# Designing a nanobody against a Spirosoma aureum DUF2384 protein

The target is the DUF2384 domain-containing protein from Spirosoma aureum.

Target sequence: MPAPDDDHIKRDQLPLSMAEDLADVLDLTDKEMATILTISIRTYHRLKQKGLLNPVASERLLMLKDLAEYGLEVFEDQSNFNEWLRFPLQELSNNSPLNLLDTATGIARIKTILGRIDYGVFS

Starting nanobody, numbered sequentially along the chain: QVQLQESGGGLVQAGGSLRLSCAASGSTYSIVFMDWDRQAPGKQRELVATISGRGKTKYADSVKGRFTISRDNAKNTVYLQMNSLKPEDTAVYYCNARNLRNLGGGPDYWGQGTQVTVSS

Here is the predicted structure of the unmutated complex.
């Protein structure tokens, strides 16, 4: 039996250049972005020459992009959002939001916190 | 939304200089990159220079060392300083802006363009 047609379920493998652009927006080092994407720094650097991220890293990049879009909307200031990403929060046991972005659960938690800021919820 | 207005074009002798300006208005916090493109008659539009909100720049090889893109965040304005101009730099120069939604894609916003003519 021939292999199934995977074209309709094959998702985008995103170019590393998109990760580099997002890292610039969020003021991330190559190492920080590689960590968030769950790839080695060696793999990150290898892909700079028109490389494509694997599907898992591509999905993580889109999750981070979605979080960044929301954060910029909430703060209406790129510098203020980037400062907040690095500020220790008591509810994160004095970790910064940036420290939690290497897991999907962490990204989701930071989006929830952004929602509270957006709507002014304190309890 | 964002509106872009270019200015500073004109006629200049080869070897001369011009400074283009692109003033942005509206919801400018959403702009993460600004670009200068150019289009000469009968040619495809080409990217000239890019600047991020943090000031990171990239240039086309044809303009490196001669053109400088810069940003004044207080004025929401991006500049293109063009030095050592050559007749082949003659084109309409367009200011473009990109937000995060279309990262990796084309511009989200465009200006109407400003003519630069370099005489030999």
């Amino acid at each position: 039996m021939p292999a199934p047609d995977d074209d309709h379920i094959k998702r985008d493998q995103l170019p590393l250049s998109m990760a580099e652009d997002l890292a610039d927006v969020l003021d991330l080092t190559d190492k920080e972005m590689a960590t968030i994407l769950t790839i080695s720094i060696r793999t990150y650097h290898r892909l700079k020459q028109k490389g494509l991220l694997n599907p898992v890293a591509s999905e993580r990049l889109l999750m981070l992009k979605d979080l960044a879009e929301y954060g910029l909307e909430v703060f209406e200031d790129q510098s203020n959002f980037n400062e907040w990403l690095r500020f220790p929060l008591q509810e994160l046991s004095n970790n910064s939001p940036l420290n939690l972005l290497d897991t999907a659960t962490g990204i989701a938690r930071i989006k929830t916190i952004l929602g509270r800021i957006d709507y002014g919820v304190f309890s | 939304q964002v509106q872009l207005q270019e200015s500073g074009g004109g006629l200049v002798q080869a070897g001369g200089s011009l400074r283009l300006s692109c003033a942005a208005s509206g919801s400018t916090y959403s702009i993460v990159f600004m670009d200068w493109d150019r289009q000469a008659p009968g040619k495809q539009r080409e990217l000239v220079a890019t600047i991020s909100g943090r000031g990171k720049t990239k240039y086309a090889d044809s303009v490196k060392g001669r053109f400088t893109i810069s940003r004044d965040n207080a004025k929401n304005t991006v500049y293109l300083q063009m030095n050592s101009l050559k007749p082949e730099d003659t084109a309409v120069y367009y200011c473009n802006a990109r937000n995060l939604r279309n990262l990796g894609g084309g511009p989200d916003y465009w200006g109407q363009g400003t003519q630069v003519t370099v005489s030999s």

All structures and binding effects here are predictions from computer-generated interfaces, not measurements.

## CDR3 and its neighboring loops

Would a variant with R54E, R101N and L103M bind less well than the starting design? Yes, it is predicted to bind far less well, and the model cannot place it reliably. In the starting nanobody, R54 in CDR2 forms salt bridges with the target's D24 and D27. In CDR3, R101 makes a backbone hydrogen bond to the target's K65, while L103 rests against M18, D21 and L22. A glutamate facing two aspartates could be repelled, though any of the three mutations may contribute.

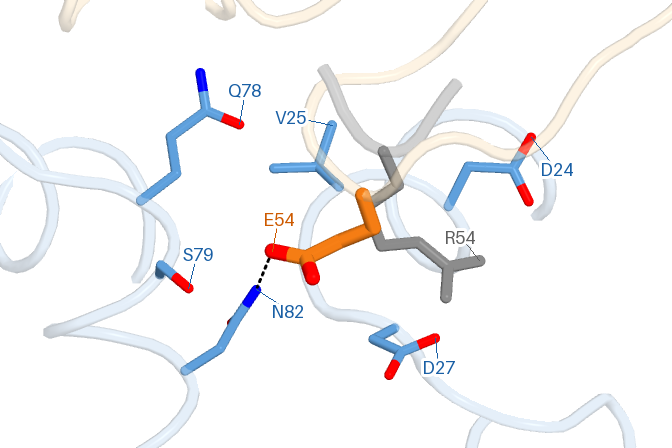
R54E near the target's D24 and D27, with the old side chain in gray, the new one in orange and target residues in blue. Each close-up shows one of several predicted models, with close polar atoms joined by dashes; the description keeps to bonds found in a majority of the models.

How does a variant with I31V, L100W and L103I compare with the starting design? Its predicted binding is much weaker, with no dependable pose. I31 in CDR1 originally hydrogen-bonds through its backbone to the target's Q78, and L100 in CDR3 lies against a helix at A68, E69 and L72. Tryptophan may be too bulky there, but its effect cannot be separated from the other two.

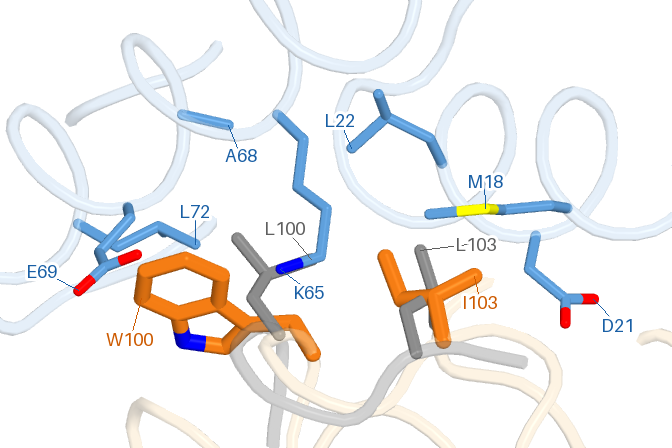
L100W and L103I with the target's M18, D21, L22, A68, E69 and L72.

Weaker or stronger: the binder with L100I alone? Stronger, by prediction, making this the best design so far. Isoleucine keeps the packing on the target's A68, E69 and L72 but gives up leucine's backbone hydrogen bond to K65. Meanwhile, the binder's Y29 gains contact with E73, and its R101 with E69. Branching closer to the backbone may help the loops settle against this helix.

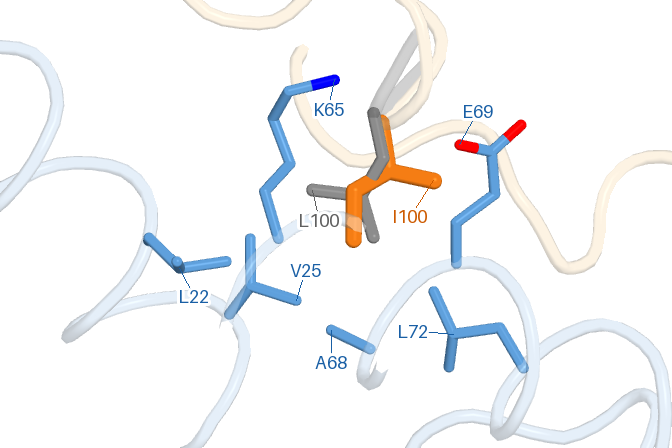
L100I beside the target's K65, A68, E69 and L72.

## CDR1 and CDR2

Would adding V32T and S52R weaken binding relative to the best design so far? Yes, the model predicts a large loss. T32 in CDR1 still touches the target's V25, as valine did. In CDR2, arginine trades serine's hydrogen bond to D24 for packing there and a salt bridge to D21. The binder's Y29 loses its backbone bond to Q78, and R54 stops packing on D24, so the longer side chain may be crowding its neighbors.

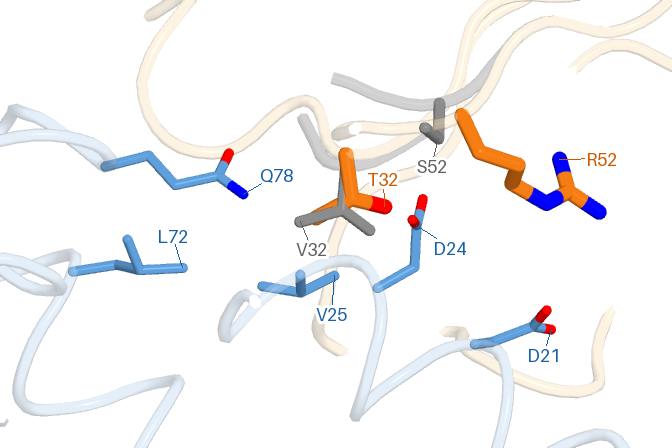
V32T and S52R near the target's D21, D24 and V25.

How does Y29F compare with the best design so far? Predicted binding is about the same, and the mutation is not kept. Both rings at this CDR1 position lie against the target's L72, E73 and E76, and the backbone bond to Q78 survives. The tyrosine hydroxyl appears dispensable.

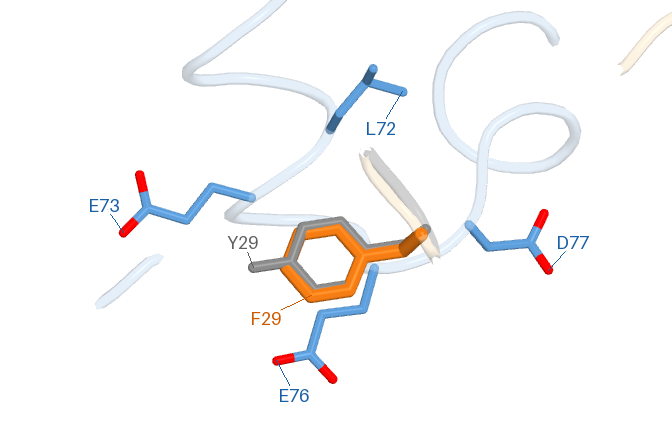
Y29F against the target's L72, E73 and E76.

Weaker or stronger: the binder with S30R? Weaker in the model, so serine stays. This CDR1 serine only grazes the target's L72 and Q78, whereas arginine forms a salt bridge with E73. The binder's Y29 also gains a hydrogen bond to E73, and I100 reaches L22. These added contacts do not explain the decline.

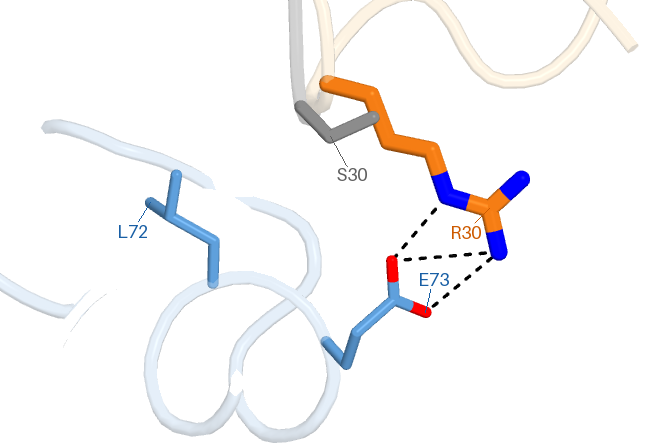
S30R near the target's L72 and E73.

Would Y29F, R54N and N99D together bind less well than the best design so far? No, predicted binding improves, and all three are carried forward. N54 gives up arginine's salt bridges, hydrogen-bonding instead to the target's N82 and the backbone of D24 and V25. The binder's K56 now pairs with D27, and F33 extends its packing from D21 to D24 and V25, although both backbone bonds from CDR1 to Q78 disappear.

Position 99 in CDR3 has no lasting target contact before or after, and Y29F alone changed little. A compact asparagine letting CDR2 sit closer is a plausible explanation, but R54N is never tested alone.

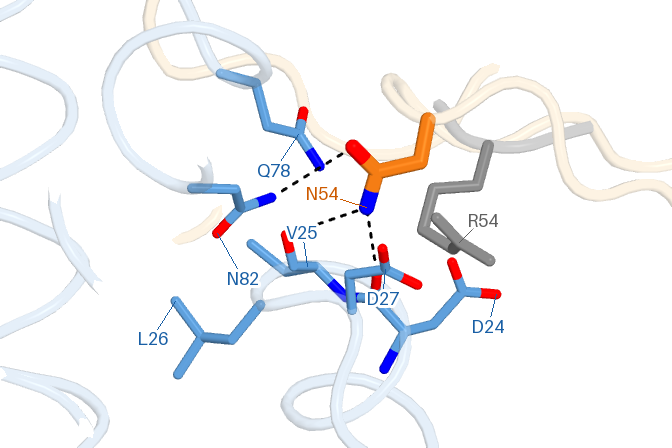
R54N with the target's D24, V25, D27 and N82.

## F33 and the CDR3 contacts

How does a variant with F33M, I100N and R101T compare with the best design so far? It is expected to bind much more weakly, and no trustworthy pose emerges. The mutations remove the CDR1 ring lying over the target's D21, D24 and V25, make the side chain facing A68 and L72 polar, and shorten the one against E69. Lost packing is a likely cause, but no single mutation can be blamed.

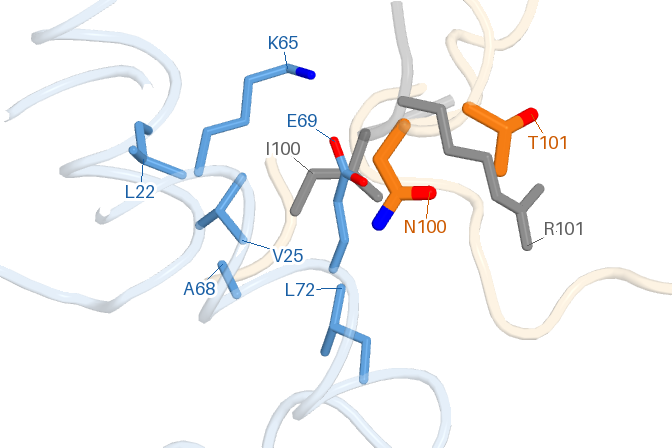
I100N and R101T near the target's K65, A68, E69 and L72, with the variant overlaid on the earlier design's pose.

Weaker or stronger: the binder with F33Y and L103V? Much weaker, the model predicts. Y33 hydrogen-bonds to the target's D24 and the backbone of D21, but stops packing on D21 and V25. The binder's S52 and K56 both lose their contacts with D24, perhaps displaced by the new hydroxyl. The shorter V103 touches M18 and K65 but misses D21 and L22. The new polar bonds apparently cannot make up for these losses.

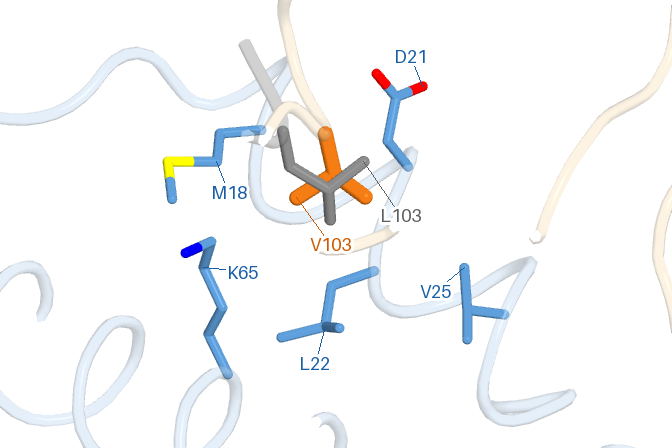
L103V among the target's M18, D21, L22 and K65.

Would L103K bind less well than the best design so far? Yes, predicted binding falls sharply, with no reliable placement on the target. Although the target's D21 might seem a good partner for lysine, leucine also covers the nonpolar M18 and L22, with the positive K65 nearby. This isolated mutation suggests that the patch favors a hydrophobic side chain over a positive charge.

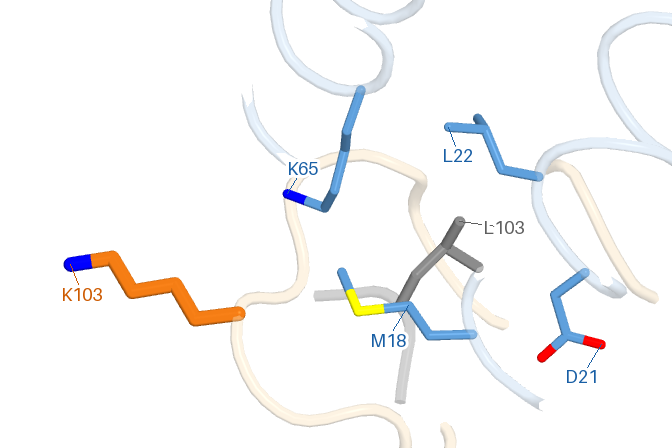
L103K near the target's M18, D21, L22 and K65, with the variant overlaid on the earlier design's pose.

How does a variant with S52A and I100N compare with the best design so far? Modelled binding is far weaker, and the pose is uncertain. Alanine lacks the hydroxyl that serine can offer the target's D24, while asparagine is a poor chemical match for A68 and L72. Both designs containing I100N lose a clear pose, though each also carries other mutations.

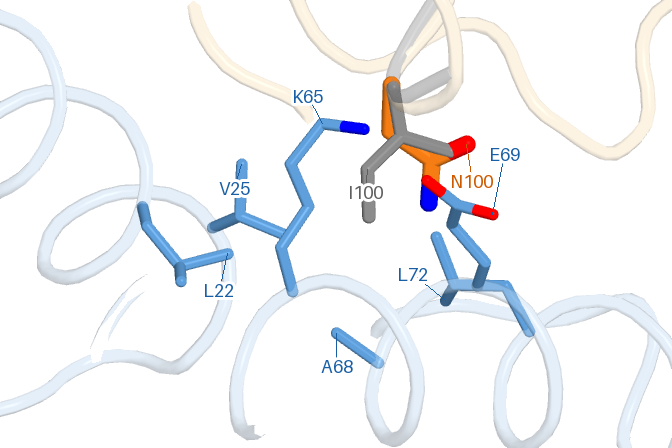
I100N beside the target's A68, E69 and L72, with the variant overlaid on the earlier design's pose.

Weaker or stronger: the binder with R101K, N102D and L103T? Much weaker, by prediction. K101 preserves arginine's contacts with the target's K65 and E69, and position 102 only brushes K65 either way. T103, however, leaves M18, D21 and L22 and touches just K65. Further off, the binder's N54 gains a bond to D24 but loses one to V25, F33 comes off D24, and K56 separates from D27. Losing the leucine is the likeliest cause, in keeping with L103K.

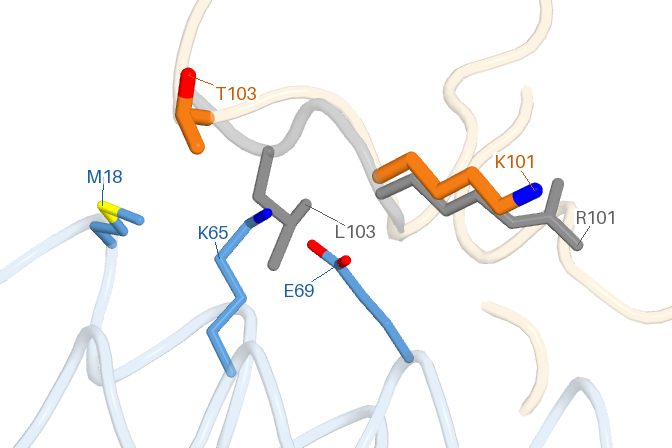
L103T and R101K near the target's M18, K65 and E69, with the old binder overlaid on the new pose.

Would G53T with I100L bind less well than the best design so far? Yes, the computed loss is large. Glycine in CDR2 scarcely meets the target's Q78, while threonine packs on it and forms a hydrogen bond, and the binder's I31 regains its backbone bond there. Yet L100 touches only A68 and E69, losing L72. The extra bulk in CDR2 may shift the binder away from its preferred fit.

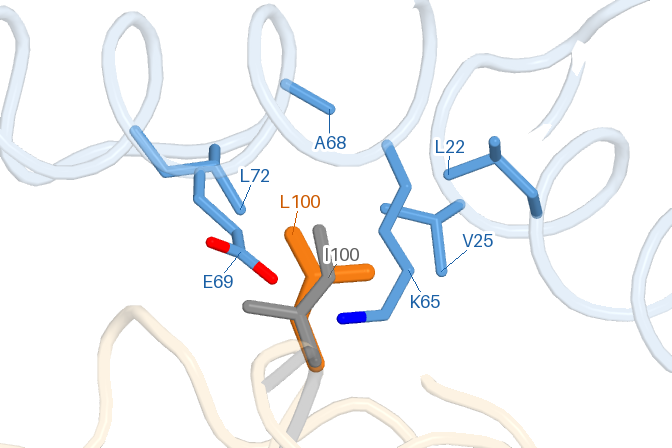
I100L with the target's A68, E69 and L72.

## The loops facing D21 through D27

How does F33H compare with the best design so far? Its predicted binding is much weaker. Phenylalanine spans the target's D21, D24 and V25, but histidine hardly reaches D24, and the binder's K56 also stops packing there. Being aromatic is apparently not enough, as this surface seems to favor a larger, nonpolar ring.

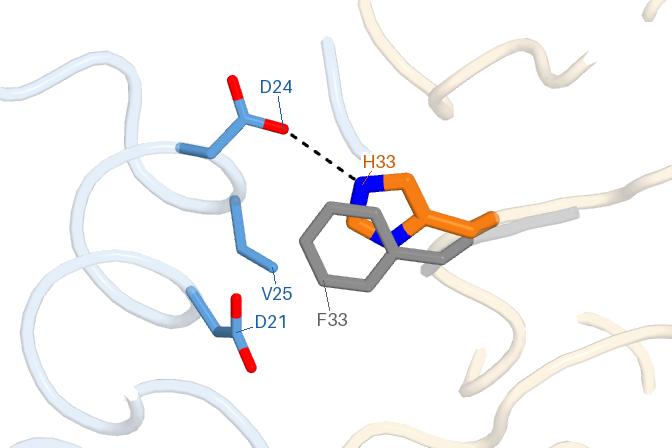
F33H beside the target's D21, D24 and V25.

Weaker or stronger: the binder with K56T? Neither, according to the model, so lysine stays. In CDR2, threonine replaces lysine's packing on the target's D24 and salt bridge to D27 with a hydrogen bond to D24. The binder's F33 loses contact with D24 and V25, and N54 loses its bond to V25. The new bond may offset these losses, and the salt bridge seems optional.

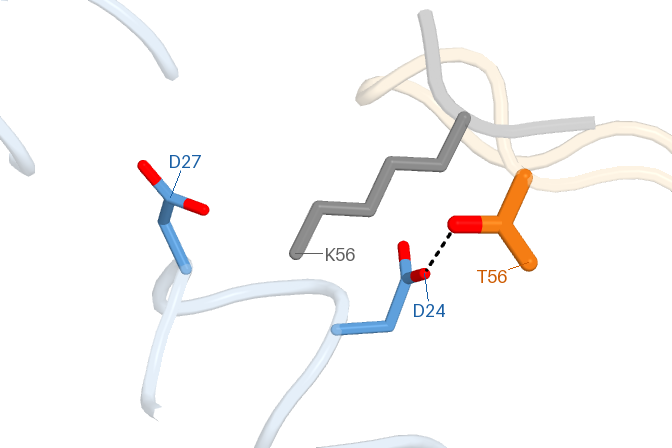
K56T near the target's D24 and D27.

## Along the helix from K65 to E73

Would I100L alone bind less well than the best design so far? Yes, predicted binding drops, and isoleucine stays. Leucine packs on the target's A68, E69 and L72 and restores the backbone bond to K65, while the binder's K56 loses its salt bridge to D27. The contacts explain little, but two direct comparisons now favor isoleucine. The drop is smaller than with G53T included, suggesting that threonine carried its own cost.

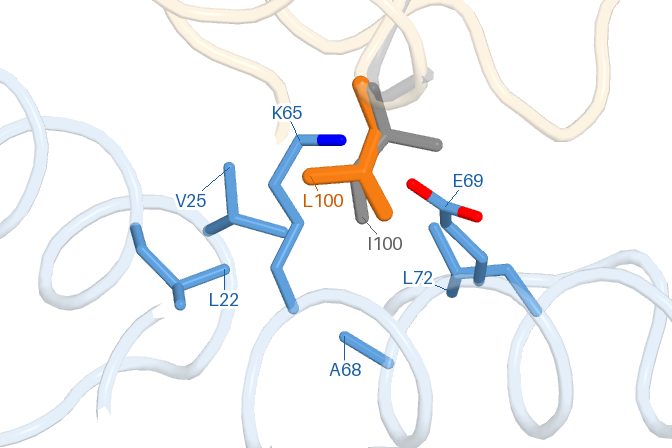
I100L against the target's K65, A68, E69 and L72.

How does a variant with S30R and D108R compare with the best design so far? It is predicted to bind more tightly, and both mutations are kept. R30 forms a salt bridge with the target's E73 where serine had no steady contact, while N54 loses its bond to V25. Position 108 in CDR3 has no lasting contact in either form. Since S30R alone hurt an earlier design, the salt bridge cannot simply take the credit. The gain may depend on the intervening mutations, or on D108R making the binder more positive toward an acidic surface.

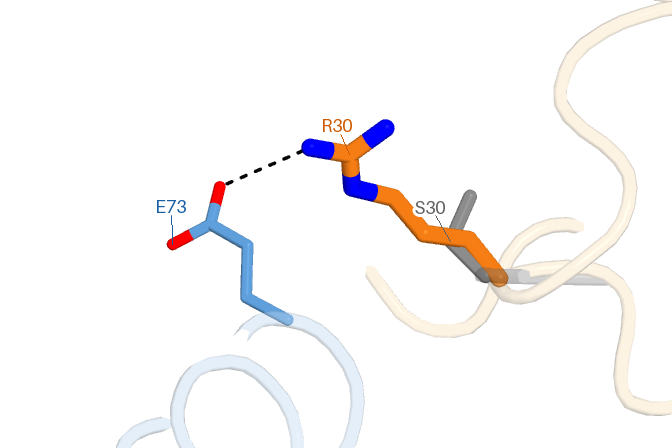
S30R with the target's E73.

## What this target wants from a binder

The best design overall carries Y29F, S30R, R54N, N99D, L100I and D108R. Its modelled interface is confident, and its predicted binding is far better than the start's.

Final nanobody sequence: QVQLQESGGGLVQAGGSLRLSCAASGSTFRIVFMDWDRQAPGKQRELVATISGNGKTKYADSVKGRFTISRDNAKNTVYLQMNSLKPEDTAVYYCNARDIRNLGGGPRYWGQGTQVTVSS

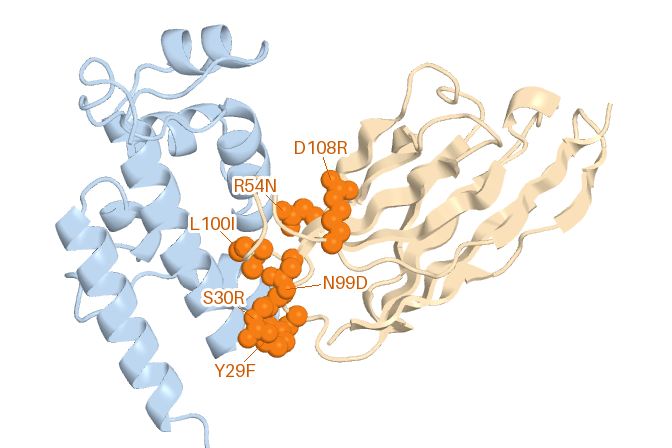
The final complex, with the target in pale blue, the binder in pale orange and side chains that differ from the start as orange spheres.

The predictions favor well-fitted nonpolar side chains at the center, even though the site is rich in acidic residues. On the binder, that means phenylalanine at 33 over the target's D21, D24 and V25, isoleucine at 100 against A68, E69 and L72, and leucine at 103 on D21 and L22. V32 adds packing on V25, and either phenylalanine or tyrosine suits position 29, against L72, E73 and E76.

Around this core, the favored design has compact CDR2 residues: S52 and N54 hydrogen-bond to the target's D24, with glycine between them, while position 56 accepts lysine or threonine. The binder's R101 contacts K65 and E69, and R98 and R30 form salt bridges with D21 and E73, although the benefit of R30 depends on context.

The predictions argue against polar replacements at 33 and 103 and, less directly, against asparagine at 100, shortening 103, added bulk at 52 or 53, and a negative charge at 54. Several designs gain a hydrogen bond or salt bridge yet lose predicted affinity, so new polar contacts look most useful when they leave the central packing intact.